Scientist: What does the starting design look like, and how does it sit?

The target is the UPF0250 protein DD827_04520, from Gammaproteobacteria: MTEETENCEEDTLFEFPCEFPIKVMGADQEKLSEVLREALQQHSPECVDREFTLRPSSKGRFVGITVTITATSKPQLDAIYQALSDSKEVLVAL

The starting binder is a nanobody, numbered sequentially along its chain: QVQLQESGGGLVQPGGSLRLSCAASGTTISSIIMGWYRQAPGKERELVASINKNGGTFYAESVEGRFTISRDNVKNTLYLQMNSLKPEDTAMYYCRDGRGISWGQGTQVTVSS

A model of the two together, with the target as the first chain:
């Protein structure tokens, strides 16, 4: 039987539900906000109206957006991050 | 499942260059956000560069103009070309799959006079 390489470090420390900060960065604030809100609407609808904290970069070419959600499972978080990764507007997702 | 193996670090003099590689398996890096991070002793890990599936890039201000992120989709390998290296670039460098919270073992870059 082939052994899987298992990541057993910090990944196993999530206890749900938890308050989880999602941080994204992109060049277009309006489009980035739209992508983030849409991901929340689809995968965390109870948090879709949560406040976004916006931080422009020092040279103004990028914006960071942070939203804290109540995460209920790892598959939920994975689905949100996959939706963010599918968008050309997202340059960073943390 | 997903495996990321960094390589290419080393000892180099200020002004030198290195190219880091991150060989990936278990994921297709051309379809997700990939990034390079670094951590110096006693400091928090920081984002250095990121590339999304459409080729859009982000660089930390401290490295912009000196570092270039790229990937080879055939080899499924992420790269970081580091030019004009400075002592403050000394750190352990990690690549990361943008969907995961897991990190590789990293590759050490040391820039010393």
């Amino acid at each position: 039987m082939t052994e899987e390489t298992e990541n057993c470090e910090e990944d196993t420390l999530f206890e749900f539900p938890c308050e989880f900060p999602i941080k994204v960065m992109g060049a277009d604030q309006e489009k980035l906000s739209e992508v983030l809100r849409e991901a929340l609407q689809q995968h965390s609808p109870e948090c879709v109206d949560r406040e976004f904290t916006l931080r422009p970069s020092s040279k103004g070419r990028f914006v960071g957006i942070t939203v804290t959600i109540t995460a209920t499972s790892k598959p939920q978080l994975d689905a949100i991050y996959q939706a963010l990764s599918d968008s050309k507007e997202v340059l960073v997702a943390l | 499942q997903v495996q990321l193996q960094e390589s290419g670090g080393g000892l180099v003099q200020p002004g030198g260059s290195l190219r880091l590689s991150c060989a990936a398996s278990g994921t297709t890096i051309s379809s997700i956000i990939m990034g390079w991070y670094r951590q110096a002793p006693g400091k928090e890990r920081e984002l250095v560069a990121s590339i999304n599936k459409n080729g859009g890039t982000f660089y930390a201000e401290s490295v912009e103009g000196r570092f270039t992120i790229s990937r080879d989709n055939v080899k499924n390998t992420l790269y970081l070309q580091m030019n004009s290296l400075k002592p403050e670039d000394t750190a352990m460098y990690y690549c990361r799959d943008g969907r995961g919270i897991s990190w590789g073992q990293g590759t050490q870059v040391t820039v010393s006079s």

Colleague: The structures and outcomes here are all computed, so any effect on binding is a plausible guess rather than a measurement. The binder's Ile33, Tyr37, Leu47 and Phe58 cover a largely hydrophobic patch that includes the target's Met25, Phe62, Val92 and Leu94. In CDR2, Ser50 and Asn52 hydrogen-bond to the target's backbone at Lys88, Val90 and Leu91. Arg99 in CDR3 bonds to Gln82 on a target helix, and the framework's Glu64 pairs with the target's Arg61.

Scientist: Each trial mutates the best design so far, the parent. What comes of glutamine in place of Asn54 and isoleucine in place of Gly56?

Colleague: These CDR2 residues respectively rest on the target's Lys88 and graze its Leu91. The variant scores below the parent. Gln54 still meets Lys88 and Ile56 covers Leu91, but the binder's Lys53 leaves the target's Asp86. The added bulk may disturb the loop.

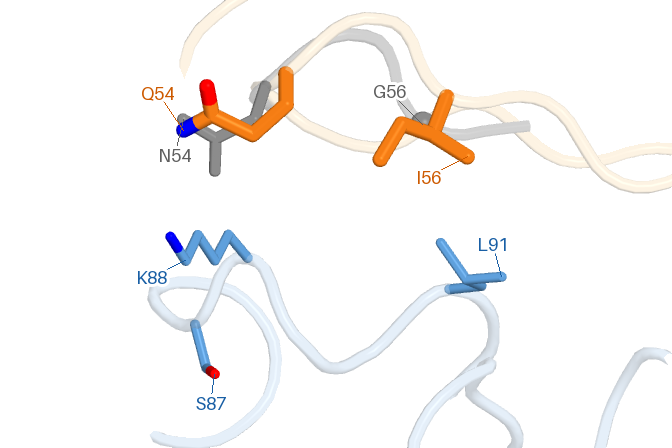
Glutamine in place of Asn54 and isoleucine in place of Gly56 near the target's Lys88 and Leu91, with old side chains gray, new ones orange and target residues blue. In every panel, a dashed line is a polar contact in that particular model; only those that persist from model to model count as bonds in the text.

Scientist: And tyrosine in place of Asn52, with histidine in place of Ile101?

Colleague: Asn52 bonds to the target's backbone at Lys88 and Val90, while Ile101, in CDR3, has no lasting partner. This pair scores far below the parent. The binder's position becomes too uncertain to read contacts from. A ring may fit poorly where a small amide meets backbone, though His101 could also contribute.

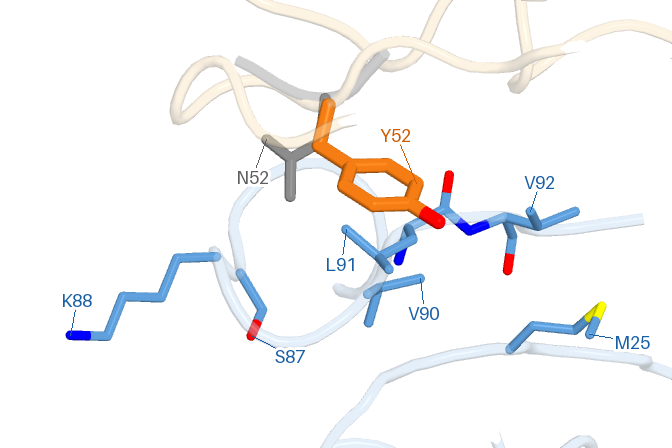
Tyrosine in place of Asn52, overlaid on the parent's pose, near the target's Lys88, Val90 and Leu91.

Scientist: What about isoleucine in place of Gly98 and phenylalanine in place of Ile101?

Colleague: Gly98, also in CDR3, only skims the target's Tyr81 and Ala93, and Ile101 is unengaged. The result is about level with the parent. Ile98 now presses on Tyr81 and Ala93, and Phe101 reaches the target's Phe14, Phe20, Lys74 and Leu77. Why that extra packing brings no gain is unclear.

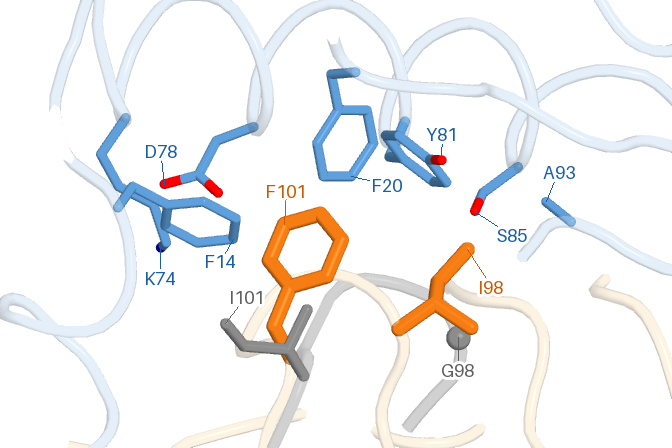
Isoleucine in place of Gly98 and phenylalanine in place of Ile101 by the target's Phe14, Phe20, Tyr81 and Ala93.

Scientist: How do lysine in place of Ser31 and glycine in place of Ser102 fare?

Colleague: Ser31, in CDR1, brushes the target's Ser85, and Ser102, in CDR3, makes no consistent contact. The variant scores above the parent, so both mutations carry forward. Lys31 finds no regular partner and Gly102 only approaches the target's Asp11, so the contacts leave the gain unexplained.

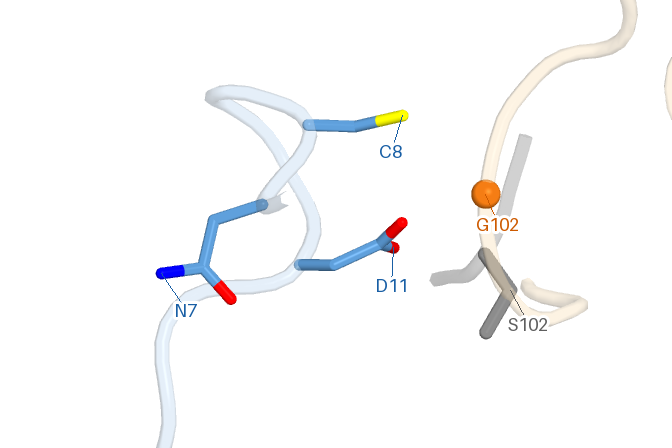
Glycine in place of Ser102 near the target's Asn7, Cys8 and Asp11.

Scientist: Next is glutamine in place of Arg96, with alanine in place of Gly102.

Colleague: Arg96, in CDR3, forms a salt bridge with the target's Glu10, and Gly102 skims its Asp11. The variant scores much like the parent, which stays. Neither new residue holds on to the target, but the binder's Arg99 pairs with the target's Asp78, perhaps offsetting the lost bridge.

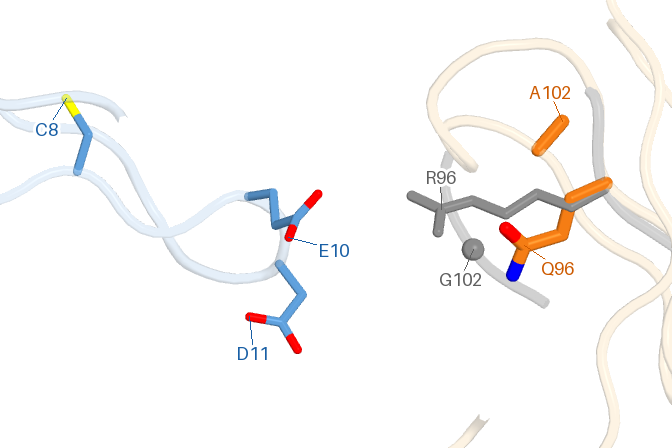
Glutamine in place of Arg96 and alanine in place of Gly102 near the target's Glu10 and Asp11.

Scientist: What happens with serine in place of Asn52 and aspartate in place of Asn54?

Colleague: Asn52 supplies those backbone bonds, and Asn54 lies against the target's Lys88. Together the mutations score below the parent. The binder shifts, Ser52 only grazes the target's Val90, and Asp54 makes no salt bridge with Lys88. Serine may be too short to replace the amide's bonds.

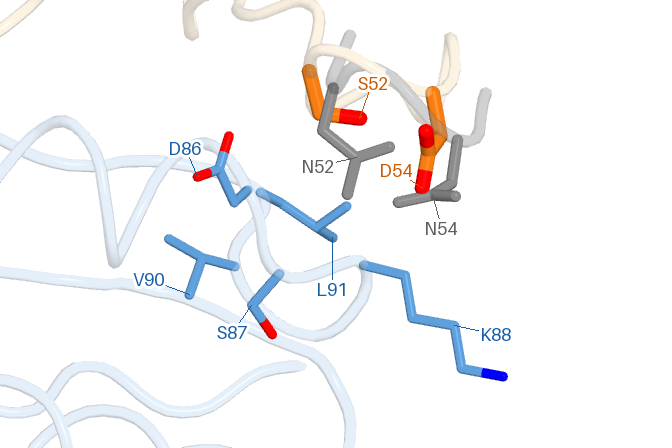
Serine in place of Asn52 and aspartate in place of Asn54 beside the target's Lys88 and Val90.

Scientist: And threonine in place of Gly100, with arginine in place of Ile101?

Colleague: Both old CDR3 residues make only glancing contact with the target's Asp11. This design scores far above the parent and takes over. Thr100 bonds through its backbone to the target's Lys74, and Arg101 lies against the target's Phe20 and Tyr81. The backbone of CDR1 also gains bonds to the target's Gln82 and Ser85. Arginine's long chain and flat, charged tip suit aromatic rings, and the pair probably helps seat both loops on the helix, though their shares cannot be separated.

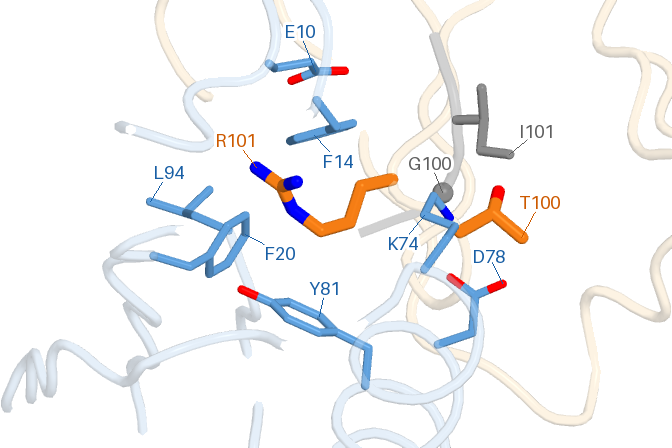
Threonine in place of Gly100 and arginine in place of Ile101, with the old binder overlaid on the new pose, near the target's Phe20, Lys74 and Tyr81.

Scientist: What about asparagine in place of Ile32 and tryptophan in place of Ser50?

Colleague: Ile32, in CDR1, leans on the target's Ser85, and Ser50 bonds to the backbone of its Leu91. The pair lands far below the parent. Asn32 hardly reaches Ser85, and Trp50 trades the bond for contact with the target's Val92 and Leu94. The binder shifts, and its Arg99 loses the parent's salt bridge to the target's Asp78. The large ring plausibly pushes it out of register.

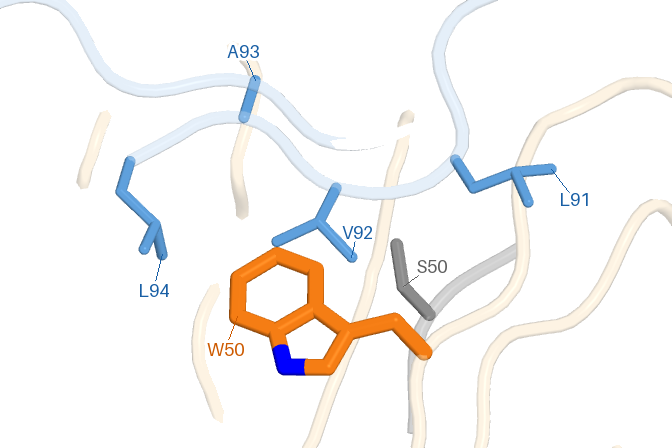
Tryptophan in place of Ser50 beside the target's Leu91, Val92 and Leu94.

Scientist: How about isoleucine in place of Phe58 and phenylalanine in place of Arg101?

Colleague: Phe58, in CDR2, covers the target's Met25, Phe62 and Val92, while Arg101 meets its Phe20 and Tyr81. The variant scores below the parent. Ile58 exchanges Val92 for the target's Leu91. Phe101 adds the target's Phe14, Lys74 and Leu77, yet CDR1 loses its backbone bonds to the helix. Wider hydrophobic contact apparently does not make up for them.

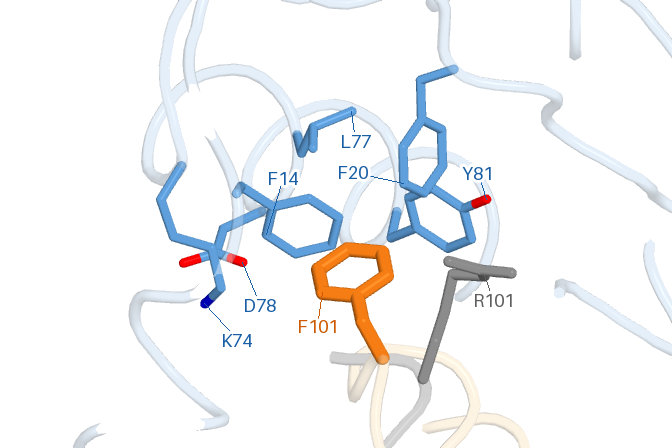
Phenylalanine in place of Arg101, with the old binder overlaid on the new pose, among the target's Phe14, Phe20, Leu77 and Tyr81.

Scientist: Then comes aspartate in place of Asn52, with tyrosine in place of Arg99.

Colleague: Asn52 bonds to the target's backbone, and Arg99 lies along the target's Gln82 and Asp78, pairing with the acid. These mutations score far below the parent. Asp52 loses the bonds, perhaps because a carboxylate cannot donate them as an amide can. Tyr99 reaches the target's Phe14, Phe20 and Tyr81 and hydrogen-bonds to Asp78, but offers no charge. Either loss could matter.

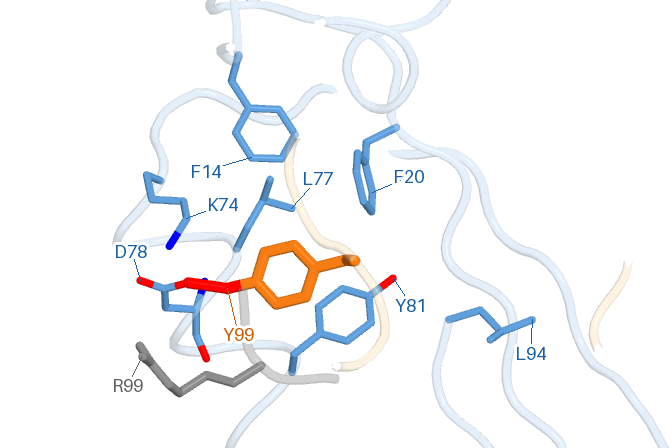
Tyrosine in place of Arg99, with the old binder overlaid on the new pose, near the target's Phe20, Asp78 and Tyr81.

Scientist: And arginine in place of Gly56, with leucine in place of Arg99?

Colleague: Gly56 skims the target's Leu91, and Arg99 bridges to its Asp78. The score falls far below the parent's. Arg56 gains a salt bridge to the target's Glu89 and a bond to its Lys88 backbone. Leu99 stays against the helix without the charge pair, and the binder's Thr100 releases the target's Lys74. A loosened CDR3 may outweigh the additions in CDR2.

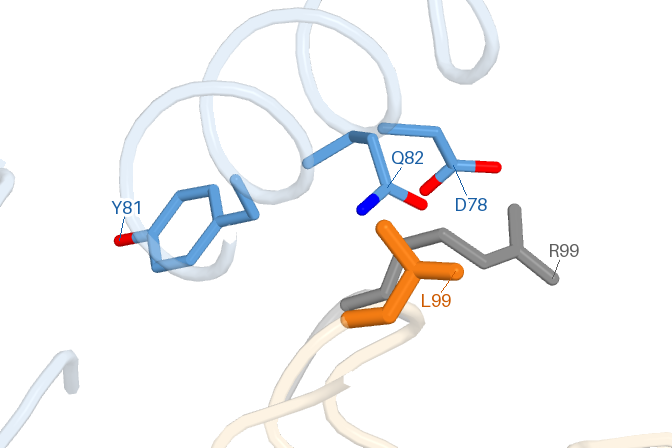
Leucine in place of Arg99 beside the target's Asp78, Tyr81 and Gln82.

Scientist: What follows from leucine in place of Ile33 and methionine in place of Gly98?

Colleague: Ile33, in CDR1, touches the target's Ser85 and Val90, and its backbone bonds to Ser85. Gly98 grazes the target's Tyr81. The variant comes in far below the parent. Both new side chains reach the target's Val92 and Ala93, while the binder's Lys31 and Ile32 lose their helix contacts. They may crowd each other, since isoleucine at 98 was tolerated earlier beside Ile33.

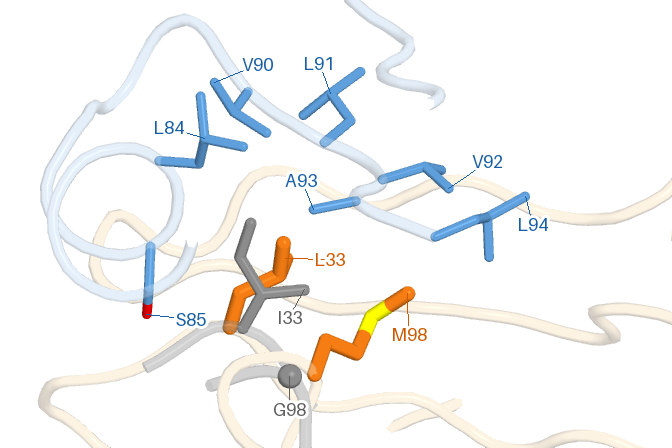
Leucine in place of Ile33 and methionine in place of Gly98 near the target's Ser85, Val92 and Ala93.

Scientist: What about tyrosine in place of Lys53 and methionine in place of Gly56?

Colleague: Lys53, in CDR2, rests on the target's Asp86, and Gly56 brushes its Leu91. The score is roughly unchanged, and the parent stays. Tyr53 spreads over the target's Asp86, Ser87 and Lys88, and Met56 meets Lys88 and Leu91. This edge seems to accept bulk without rewarding it, so size at 56 alone may not explain the earlier drops.

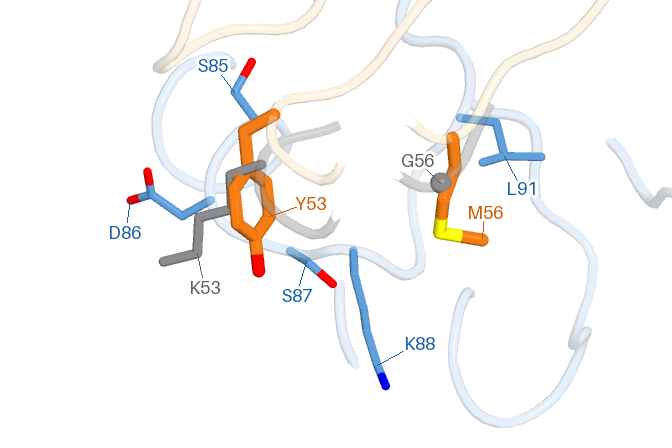
Tyrosine in place of Lys53 and methionine in place of Gly56 along the target's Asp86, Lys88 and Leu91.

Scientist: And tyrosine in place of Ile32, with asparagine in place of Arg99?

Colleague: Ile32 contacts the target's Ser85, and Arg99 pairs with its Asp78. This combination scores below the parent. Tyr32 adds the target's Gln82, and Asn99 bonds to that residue's backbone. The binder's Arg101 takes over Asp78 but comes close to the target's like-charged Lys74, which loses its bond to CDR3. The substitute bridge looks like incomplete compensation.

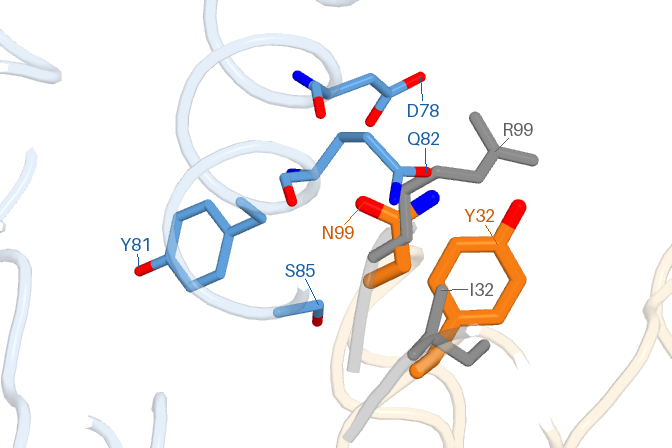
Tyrosine in place of Ile32 and asparagine in place of Arg99 by the target's Asp78, Gln82 and Ser85.

Scientist: How do arginine in place of Lys53 and leucine in place of Phe58 compare?

Colleague: Lys53 touches the target's Asp86, and Phe58 its Met25, Phe62 and Val92. The variant scores about even with the parent and is not kept. Arg53 forms a salt bridge with Asp86, and Leu58 retains the ring's partners while adding the target's Leu91. That suggests position 58 can do without an aromatic ring.

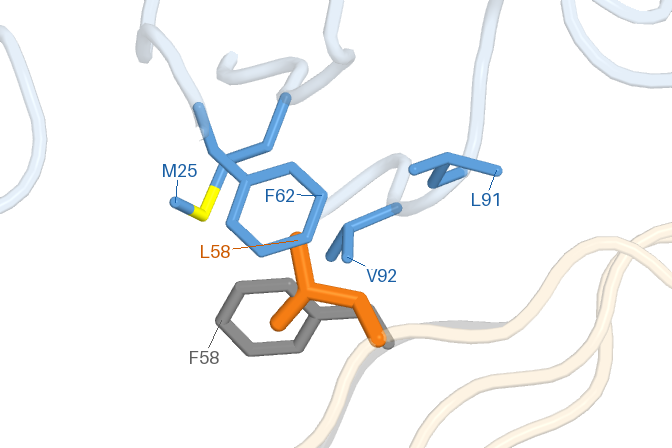
Leucine in place of Phe58 against the target's Met25, Phe62, Leu91 and Val92.

Scientist: What about tryptophan in place of Phe58 and glycine in place of Arg99?

Colleague: Phe58 covers that hydrophobic patch, and Arg99 holds the target's Asp78. The pair scores below the parent. Trp58 keeps the same partners, but Gly99 only skims the target's Tyr81, and the binder's Thr100 and Arg101 lose the target's Lys74 and Phe20, respectively. Removing the arginine is the likelier cause.

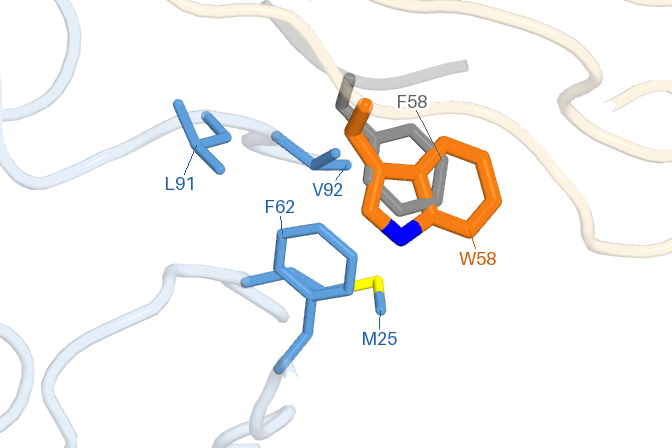
Tryptophan in place of Phe58 against the target's Met25, Phe62 and Val92.

Scientist: Which design is best overall?

Colleague: The one with lysine in place of Ser31, threonine in place of Gly100, arginine in place of Ile101 and glycine in place of Ser102. It scores far above the start, with a confidently predicted interface.

Its sequence is: QVQLQESGGGLVQPGGSLRLSCAASGTTISKIIMGWYRQAPGKERELVASINKNGGTFYAESVEGRFTISRDNVKNTLYLQMNSLKPEDTAMYYCRDGRTRGWGQGTQVTVSS

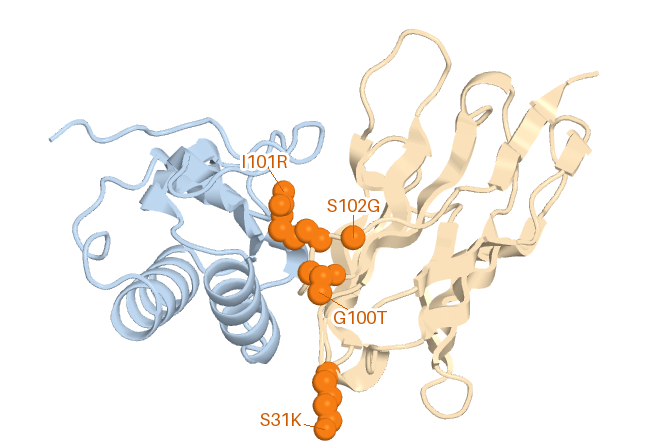
The whole final complex, target pale blue and binder pale orange, with side chains that differ from the start as orange spheres.

Scientist: So what does this target want from a binder?

Colleague: The predictions favor hydrophobic cover from the binder's Ile33, Tyr37, Leu47 and a phenylalanine or leucine at 58, over the target's Met25, Phe62, Val90, Val92 and Leu94. They favor small hydrogen-bonding side chains, Ser50 and Asn52, against the target's backbone from Lys88 to Leu91. On the helix side, they favor Arg99 at the target's Asp78, Thr100 together with Arg101 by its Lys74, Phe20 and Tyr81, and CDR1 backbone bonds to its Gln82 and Ser85.

Every variant replacing the binder's Asn52 or Arg99 scores below its parent, though always with a second mutation present. The predictions argue against those replacements, against a large ring at 50, against enlarging 98 while changing 33, and against gaining hydrophobic contact at the cost of the backbone bonds and the salt bridge to the target's Asp78.